Client: My target is a DUF2314 domain-containing protein: MTSIETTHEWELWDAEELAVQLGGFTIPTPEERAAVQPGDIVKLVFGLTEPEGEIAAERMWVIVDGMDAAGYIGTLDSDPEYITSIEAGDEVRFDASHIIEVFDEAAYEAGSGGCGGNCNCSCGK

The starting nanobody is: QLQLQESGPGLVKPSETLSLTCTVSGGSILTKYYAWGWIRQPPGKGLEWIGHIYYTGSTNYNPSLENRVTISVDTSKNQFSLKLSSVTAADTAVYYCARGIALILGPGYFEYRGQGTLVTVSS

This is the structural model for those sequences.
Amino acid sequence: MTSIETTHEWELWDAEELAVQLGGFTIPTPEERAAVQPGDIVKLVFGLTEPEGEIAAERMWVIVDGMDAAGYIGTLDSDPEYITSIEAGDEVRFDASHIIEVFDEAAYEAGSGGCGGNCNCSCGK
Amino acid sequence: QLQLQESGPGLVKPSETLSLTCTVSGGSILTKYYAWGWIRQPPGKGLEWIGHIYYTGSTNYNPSLENRVTISVDTSKNQFSLKLSSVTAADTAVYYCARGIALILGPGYFEYRGQGTLVTVSS
Repeated sequence: MTSIETTHEWELWDAEELAVQLGGFTIPTPEERAAVQPGDIVKLVFGLTEPEGEIAAERMWVIVDGMDAAGYIGTLDSDPEYITSIEAGDEVRFDASHIIEVFDEAAYEAGSGGCGGNCNCSCGK
Repeated sequence: QLQLQESGPGLVKPSETLSLTCTVSGGSILTKYYAWGWIRQPPGKGLEWIGHIYYTGSTNYNPSLENRVTISVDTSKNQFSLKLSSVTAADTAVYYCARGIALILGPGYFEYRGQGTLVTVSS
């Protein structure tokens, strides 16, 4: 039996390691990840330290609030489906090595145009 | 390169236990990035997910089979296995071992599988 404390339930996965391990998994370039600024929204991988069921990790959006000498400080913008020790609005500390996607509002608006609130359509993730 | 090889008896009598082993070569099963699983295809039917196991030993089973299935891992041999108890003719199928991406999992979603082995349940 594995005991999980709040700070040990999940860990952020390294984006480059993930891309190498999974093959064909595309991430932003190192330059793009290093260029992230407060106000940007990024996607991180929150891996369960003790995976159960169908999911071993969750990909969630984080709003970048600022940075300090240790890296980025952000606010979790997604509610987890499986992780219990954090919720939307909680602080997340990370760095450029964890970033698997930078939110592109222009691409989002183009792709989501047909999926407005009253639309019962399948939008790919 | 990664290879998954199923092994085990091709003929099992009704009410007995079907037992298969998957040997993984070209990669380690001790990894957080993948899950290891079993799927089957009964004659004339589609693929059916049986279950998967993580390197930690944690499992996830198809609810329709969960009371009869056990998946286990042996990291020292880089193998994982399937036991399906109390088999009937309905369990006759081609059985595949498979690797799934831990980040993108769902019932029956695997990105790589072995050649498959036919297991016939017959008296």

How does it sit?

Consultant: The structures and binding effects are all computed, with no experimental test behind them. Numbering is sequential along each chain, not an antibody scheme.

In CDR1, Lys32 forms a salt bridge with target Glu11, while Tyr33 and Tyr34 lie against a helix. CDR2, notably Tyr54, holds the target loop from Pro51 to Ala56. In CDR3, Leu103 nestles among target Leu18, Phe25, Val45 and Arg59.

Client: What happens in a round with lysine 32 to valine, threonine 56 to histidine, serine 58 to tyrosine and leucine 103 to tryptophan?

Consultant: Besides the Lys32 and Leu103 contacts, Thr56 grazes the target loop and Ser58 hydrogen-bonds to its Pro51 backbone. The set is predicted to weaken binding greatly. No reliable pose emerges; losing the salt bridge or crowding the leucine's site could contribute.

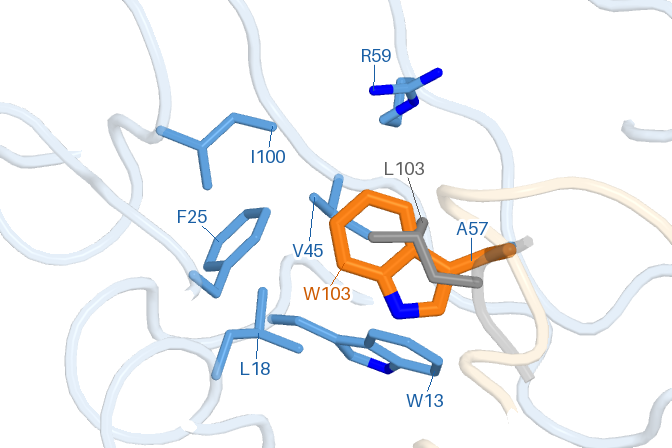
Leucine 103 to tryptophan near target Leu18, Phe25 and Val45, with the old side chain gray, the new one orange and target residues blue. The close-ups each come from a single predicted structure, whose polar contacts are dashed; the discussion ignores those that don't recur across predictions.

Client: And tyrosine 54 to aspartate with leucine 103 to glutamate?

Consultant: Tyr54 rests on target Pro51, Glu52 and Ala56, and Leu103 on that largely hydrophobic patch. The pair is expected to reduce affinity sharply. Placement is uncertain, but carboxylates probably suit neither an acidic loop nor a nonpolar surface.

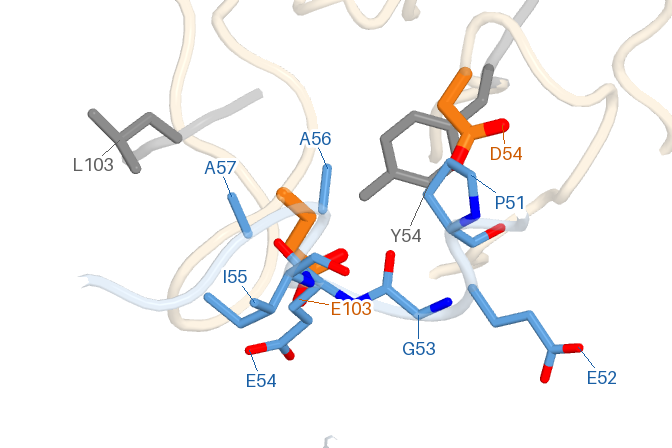
Tyrosine 54 to aspartate and leucine 103 to glutamate, overlaid on the earlier pose beside target Pro51 to Ala57.

Client: Tyrosine 54 to methionine with alanine 102 to valine?

Consultant: Tyr54 also hydrogen-bonds to the target's Gly53 backbone, and Ala102 brushes its Ala56 and Ala57. These mutations are predicted to weaken binding severely, leaving no dependable pose. Methionine lacks the hydroxyl, and valine may be too bulky.

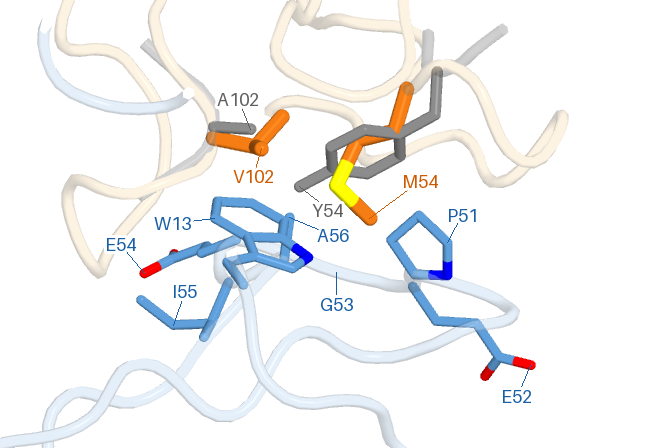
Tyrosine 54 to methionine and alanine 102 to valine, overlaid on the earlier pose near target Pro51 to Ala56.

Client: Leucine 103 to glutamate with isoleucine 104 to aspartate?

Consultant: Both original residues lean on target Arg59. The change is expected to reduce affinity greatly. The complex is unresolved; burying charge plausibly costs more than pairing with arginine returns.

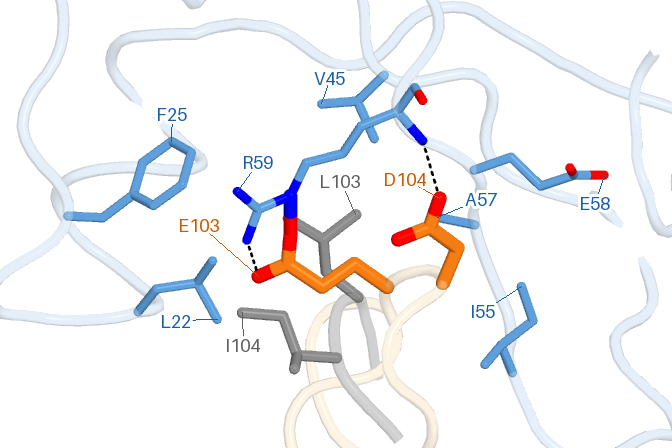
Leucine 103 to glutamate and isoleucine 104 to aspartate near target Phe25, Val45 and Arg59.

Client: What about asparagine 60 to tyrosine and proline 107 to asparagine?

Consultant: Asn60 contacts target Gly53, and Pro107 target Glu54. This round is predicted to strengthen binding, giving the best design so far. Tyr60 spans both target residues while Asn107 keeps the Glu54 contact, so broader loop coverage may help.

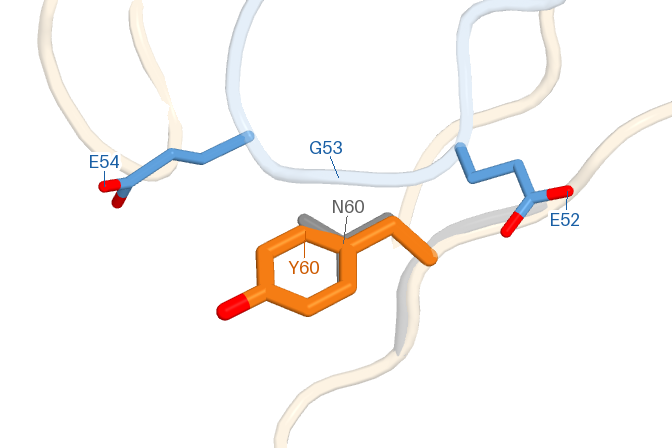
Asparagine 60 to tyrosine near target Gly53 and Glu54, with the old binder overlaid on the new pose.

Client: On that design, serine 58 to glycine and glycine 108 to lysine?

Consultant: Ser58 bonds to the target's Pro51 backbone and touches its Glu52; Gly108 has no steady partner. The pair is expected to enhance affinity and is carried forward. Gly58 loses that bond and Lys108 makes no lasting contact, but Tyr54 gains a hydrogen bond to the target's Glu54 backbone. The loop may settle better, or its acidity may favor the added positive charge.

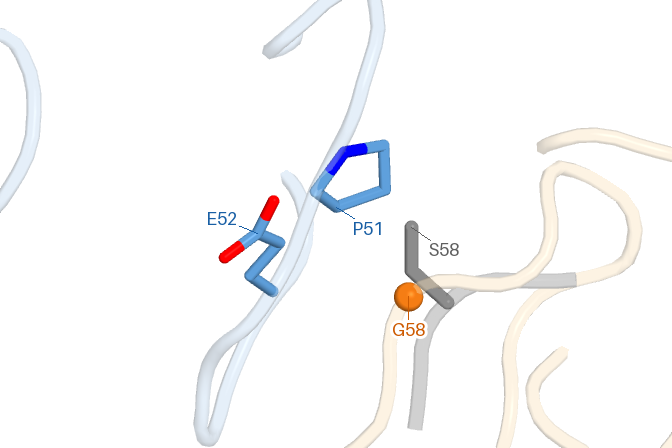
Serine 58 to glycine beside target Pro51 and Glu52.

Client: Lysine 32 to tyrosine with leucine 105 to alanine?

Consultant: Lys32 pairs with target Glu11 and lies on its Trp13; Leu105 skims target Glu54 and Ile55. This is predicted to weaken binding markedly. With no trustworthy pose, removing the salt bridge is only a likely cause.

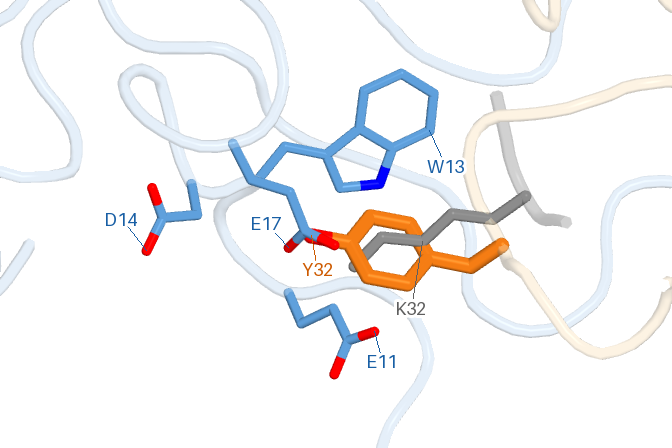
Lysine 32 to tyrosine near target Glu11 and Trp13.

Client: Threonine 31 to asparagine, tyrosine 55 to histidine, glycine 58 to serine and leucine 103 to alanine?

Consultant: Thr31 grazes target Gln21, Tyr55 has no steady contact, Gly58 skims the loop, and Leu103 fills the patch. Together the mutations are expected to reduce affinity steeply. Asn31 and Ser58 hydrogen-bond to target Gln21 and Pro51 respectively, but Ala103 meets only target Trp13. The new bonds apparently cannot replace the lost packing.

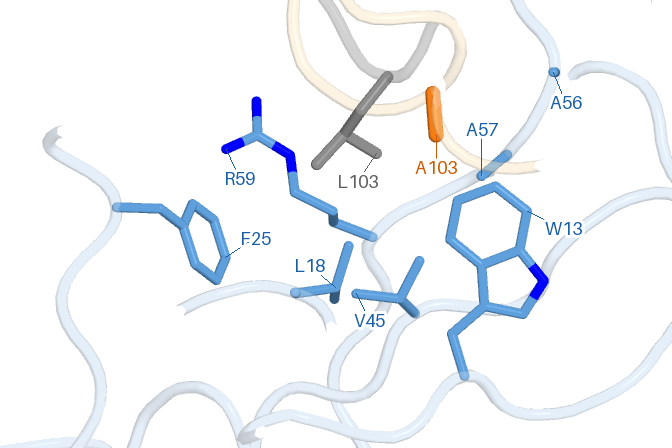
Leucine 103 to alanine with target Trp13, Leu18, Phe25 and Val45.

Client: Glycine 58 to tyrosine, tyrosine 60 to arginine, leucine 105 to lysine and asparagine 107 to glycine?

Consultant: Tyr60 covers target Gly53 and Glu54; the others touch that loop lightly. The round is predicted to weaken binding greatly. Losing the ring may matter, but no reliable structure supports an explanation.

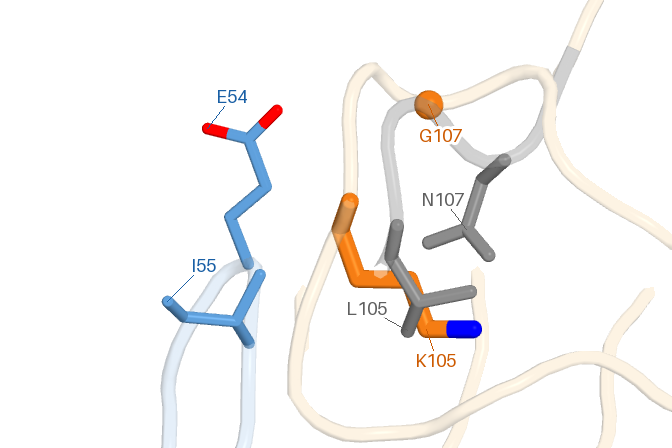
Leucine 105 to lysine and asparagine 107 to glycine, overlaid on the earlier pose beside target Glu54 and Ile55.

Client: How about tyrosine 34 to phenylalanine, glycine 58 to serine, asparagine 107 to proline and lysine 108 to glycine?

Consultant: Tyr34 bonds to the target's Gln21 backbone and rests on its Leu22; the others make little or no contact. This is expected to reduce affinity. Phe34 keeps the packing without the bond, Ser58 and Pro107 regain their starting contacts, and Tyr54 adds a bond to the target's Ile55 backbone. Undoing earlier mutations may matter as much as the missing hydroxyl.

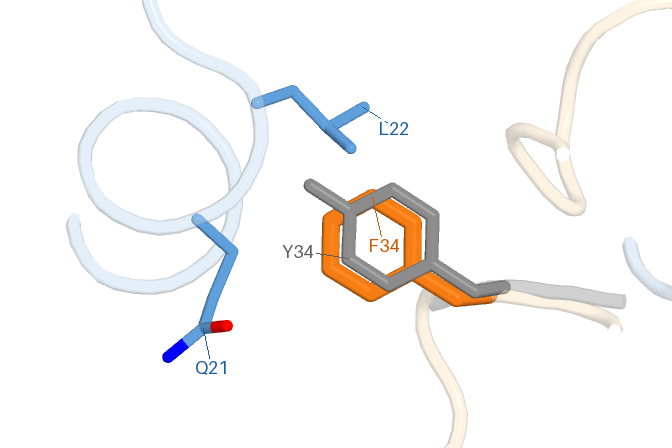
Tyrosine 34 to phenylalanine beside target Gln21 and Leu22.

Client: Lysine 32 to glutamate, leucine 103 to methionine, isoleucine 104 to tyrosine and asparagine 107 to glycine?

Consultant: In order, the originals meet the target's Glu11, hydrophobic patch, Arg59 and, faintly, Glu54. The combination is predicted to weaken binding severely. The nanobody shifts: Glu32 pairs with target Arg59, Met103 meets target Trp13, Glu17 and Leu18, and Tyr104 hydrogen-bonds to target Glu11, Trp13 and Leu48. Charge reversal may help drive this rearrangement.

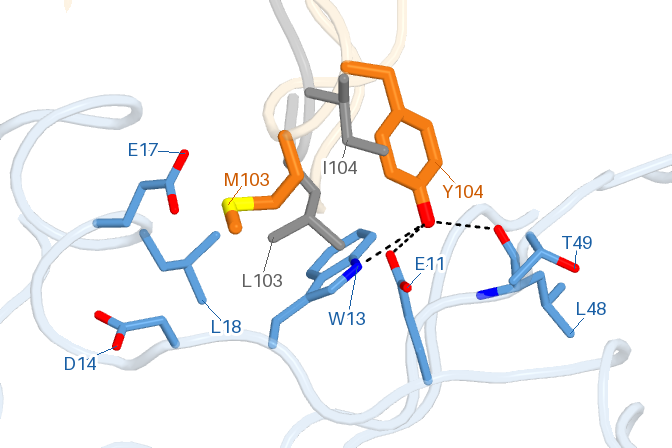
Leucine 103 to methionine and isoleucine 104 to tyrosine near target Glu11, Trp13 and Leu18, with the old binder overlaid on the new pose.

Client: Glycine 58 to serine with leucine 103 to serine?

Consultant: Gly58 brushes the loop, while Leu103 occupies the patch. The pair is expected to reduce affinity sharply, and no clear pose remains. Earlier designs accommodate Ser58, so suspicion falls on the small, polar Ser103.

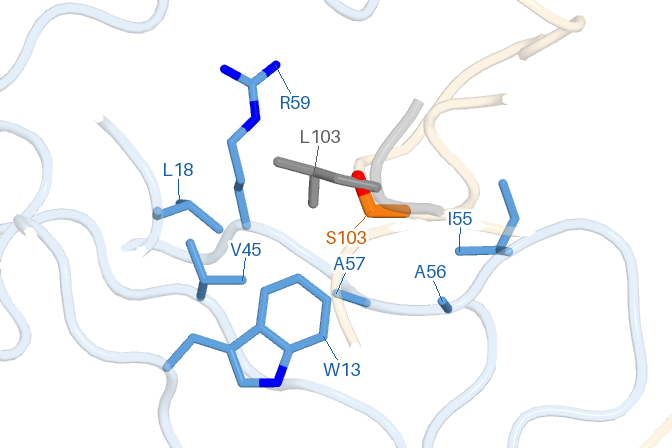
Leucine 103 to serine near target Leu18, Val45 and Arg59.

Client: Threonine 59 to isoleucine with isoleucine 101 to leucine?

Consultant: Thr59 grazes target Glu52 and Gly53; Ile101 sits against target Leu22. This is predicted to weaken binding greatly. Leu101 keeps its contact, but Lys32 leaves target Glu11 and Trp13 for Glu17, and Tyr33 loses target Gln21. Modest shape changes seem able to unsettle CDR1.

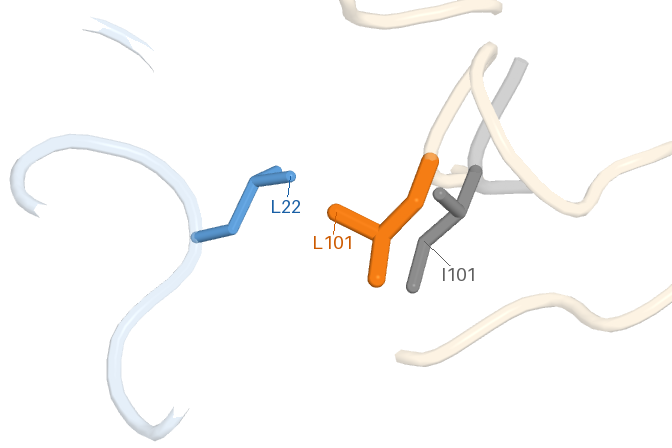
Isoleucine 101 to leucine beside target Leu22.

Client: Leucine 30 to serine, tyrosine 34 to histidine, isoleucine 104 to leucine and leucine 105 to glycine?

Consultant: Leu30 has no steady partner, Tyr34 holds target Gln21 and Leu22, Ile104 meets target Arg59, and Leu105 skims the loop. The round is expected to enhance affinity, making this the best design so far. The new residues make little or no contact, yet Asn107 gains a hydrogen bond and Lys108 a salt bridge to target Glu54, while Tyr54 settles against target Gly53. Glycine may let CDR3 adjust, though no mutation is isolated.

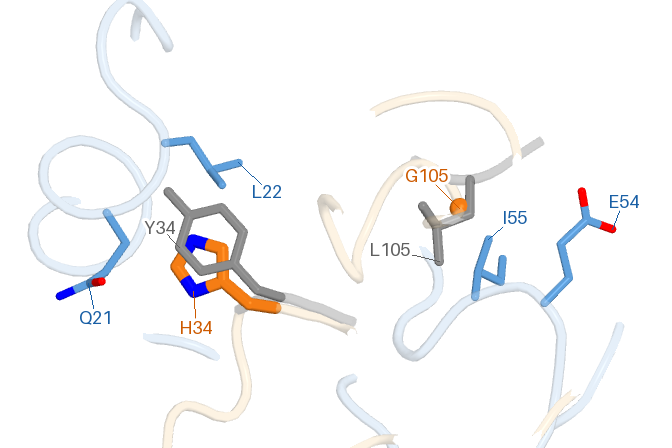
Tyrosine 34 to histidine and leucine 105 to glycine with target Gln21, Leu22, Glu54 and Ile55.

Client: Tyrosine 54 to threonine, tyrosine 60 to histidine, leucine 104 to glutamate and glycine 105 to arginine?

Consultant: Both tyrosines grip the target loop, whose Ile55 is only brushed by Leu104 and Gly105. The set is predicted to weaken binding drastically. No convincing pose forms, perhaps because that grip is lost.

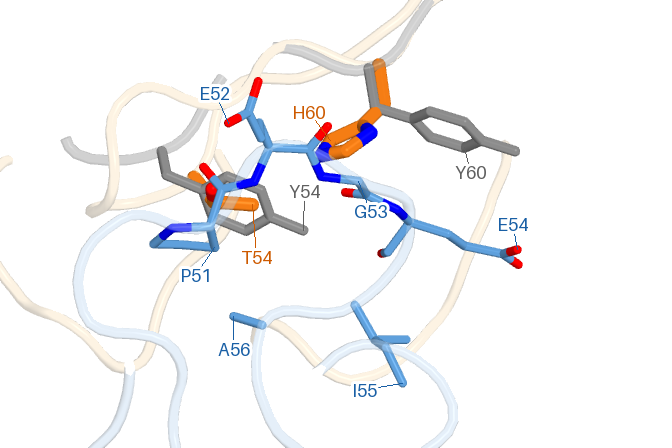
Tyrosine 54 to threonine and tyrosine 60 to histidine, overlaid on the earlier pose along target Pro51 to Ala56.

Client: Glycine 58 to glutamine with leucine 104 to phenylalanine?

Consultant: Gly58 lightly touches target Pro51 and Glu52, and Leu104 target Ile55 and Arg59. The mutations are expected to reduce affinity greatly. Gln58 presses closer, Phe104 rests on target Phe25 and Arg59, and Gly106 gains a backbone bond to target Glu54, while Tyr54 loses packing against target Gly53. These contacts do not readily explain the drop.

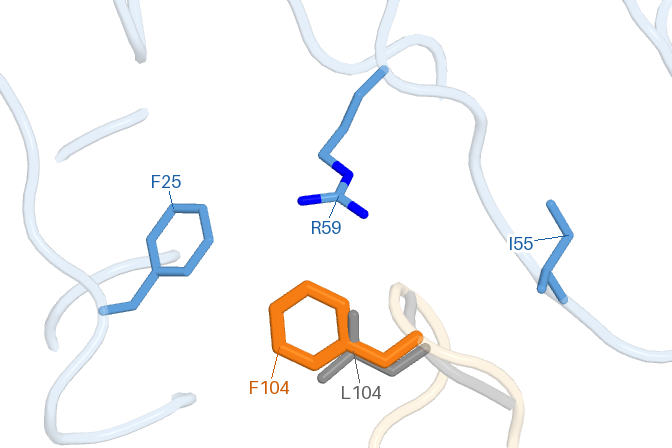
Leucine 104 to phenylalanine near target Phe25, Ile55 and Arg59.

Client: Tyrosine 54 to serine with glycine 105 to leucine?

Consultant: Tyr54 bonds to the target backbone at Gly53 and Glu54; Gly105 skims the same loop. This is predicted to weaken binding severely, with placement uncertain. Earlier designs accommodate Leu105, so losing tyrosine's ring and reach is the likelier cause.

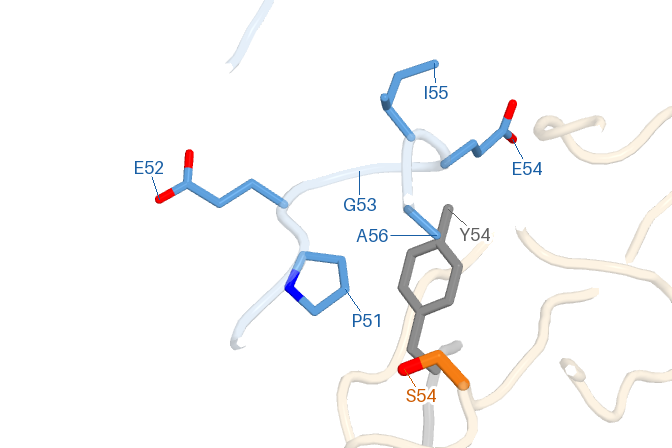
Tyrosine 54 to serine beside target Pro51 to Ala56.

Client: Which design comes out best, and what does this target want?

Consultant: The design carrying Ser30, His34, Gly58, Tyr60, Leu104, Gly105, Asn107 and Lys108 is predicted to bind far more strongly than the start: QLQLQESGPGLVKPSETLSLTCTVSGGSISTKYHAWGWIRQPPGKGLEWIGHIYYTGGTYYNPSLENRVTISVDTSKNQFSLKLSSVTAADTAVYYCARGIALLGGNKYFEYRGQGTLVTVSS

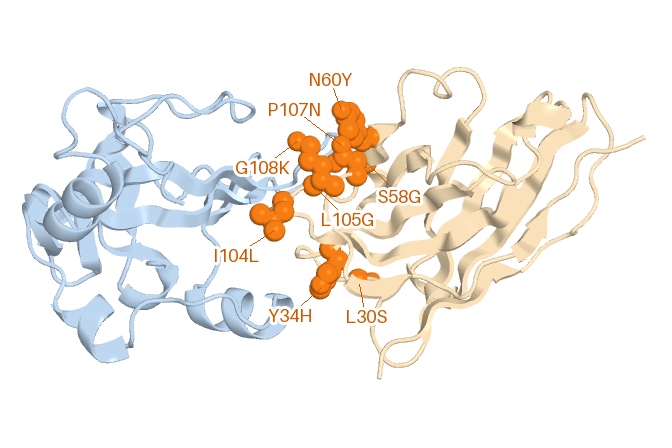
The whole final complex, target pale blue and binder pale orange, with side chains that differ from the start as orange spheres.

The predictions favor a positive Lys32 at target Glu11, aromatic Tyr33 and aliphatic Ile101 against the helix, and a medium-sized hydrophobe, Leu103, among target Leu22, Phe25, Ala57 and Arg59. Along the acidic loop, they favor His52, Tyr54 and Tyr60 for packing or backbone hydrogen bonds, a small Ala102 pairing backbones with target Ala56, and polar Asn107 and positive Lys108 at target Glu54. Glycines at binder positions 58 and 105 may ease that fit.

They disfavor replacing Lys32, Tyr54 or Leu103 and adding acidic residues at the interface, although these mutations always come with others. Extra contacts alone do not ensure stronger predicted binding.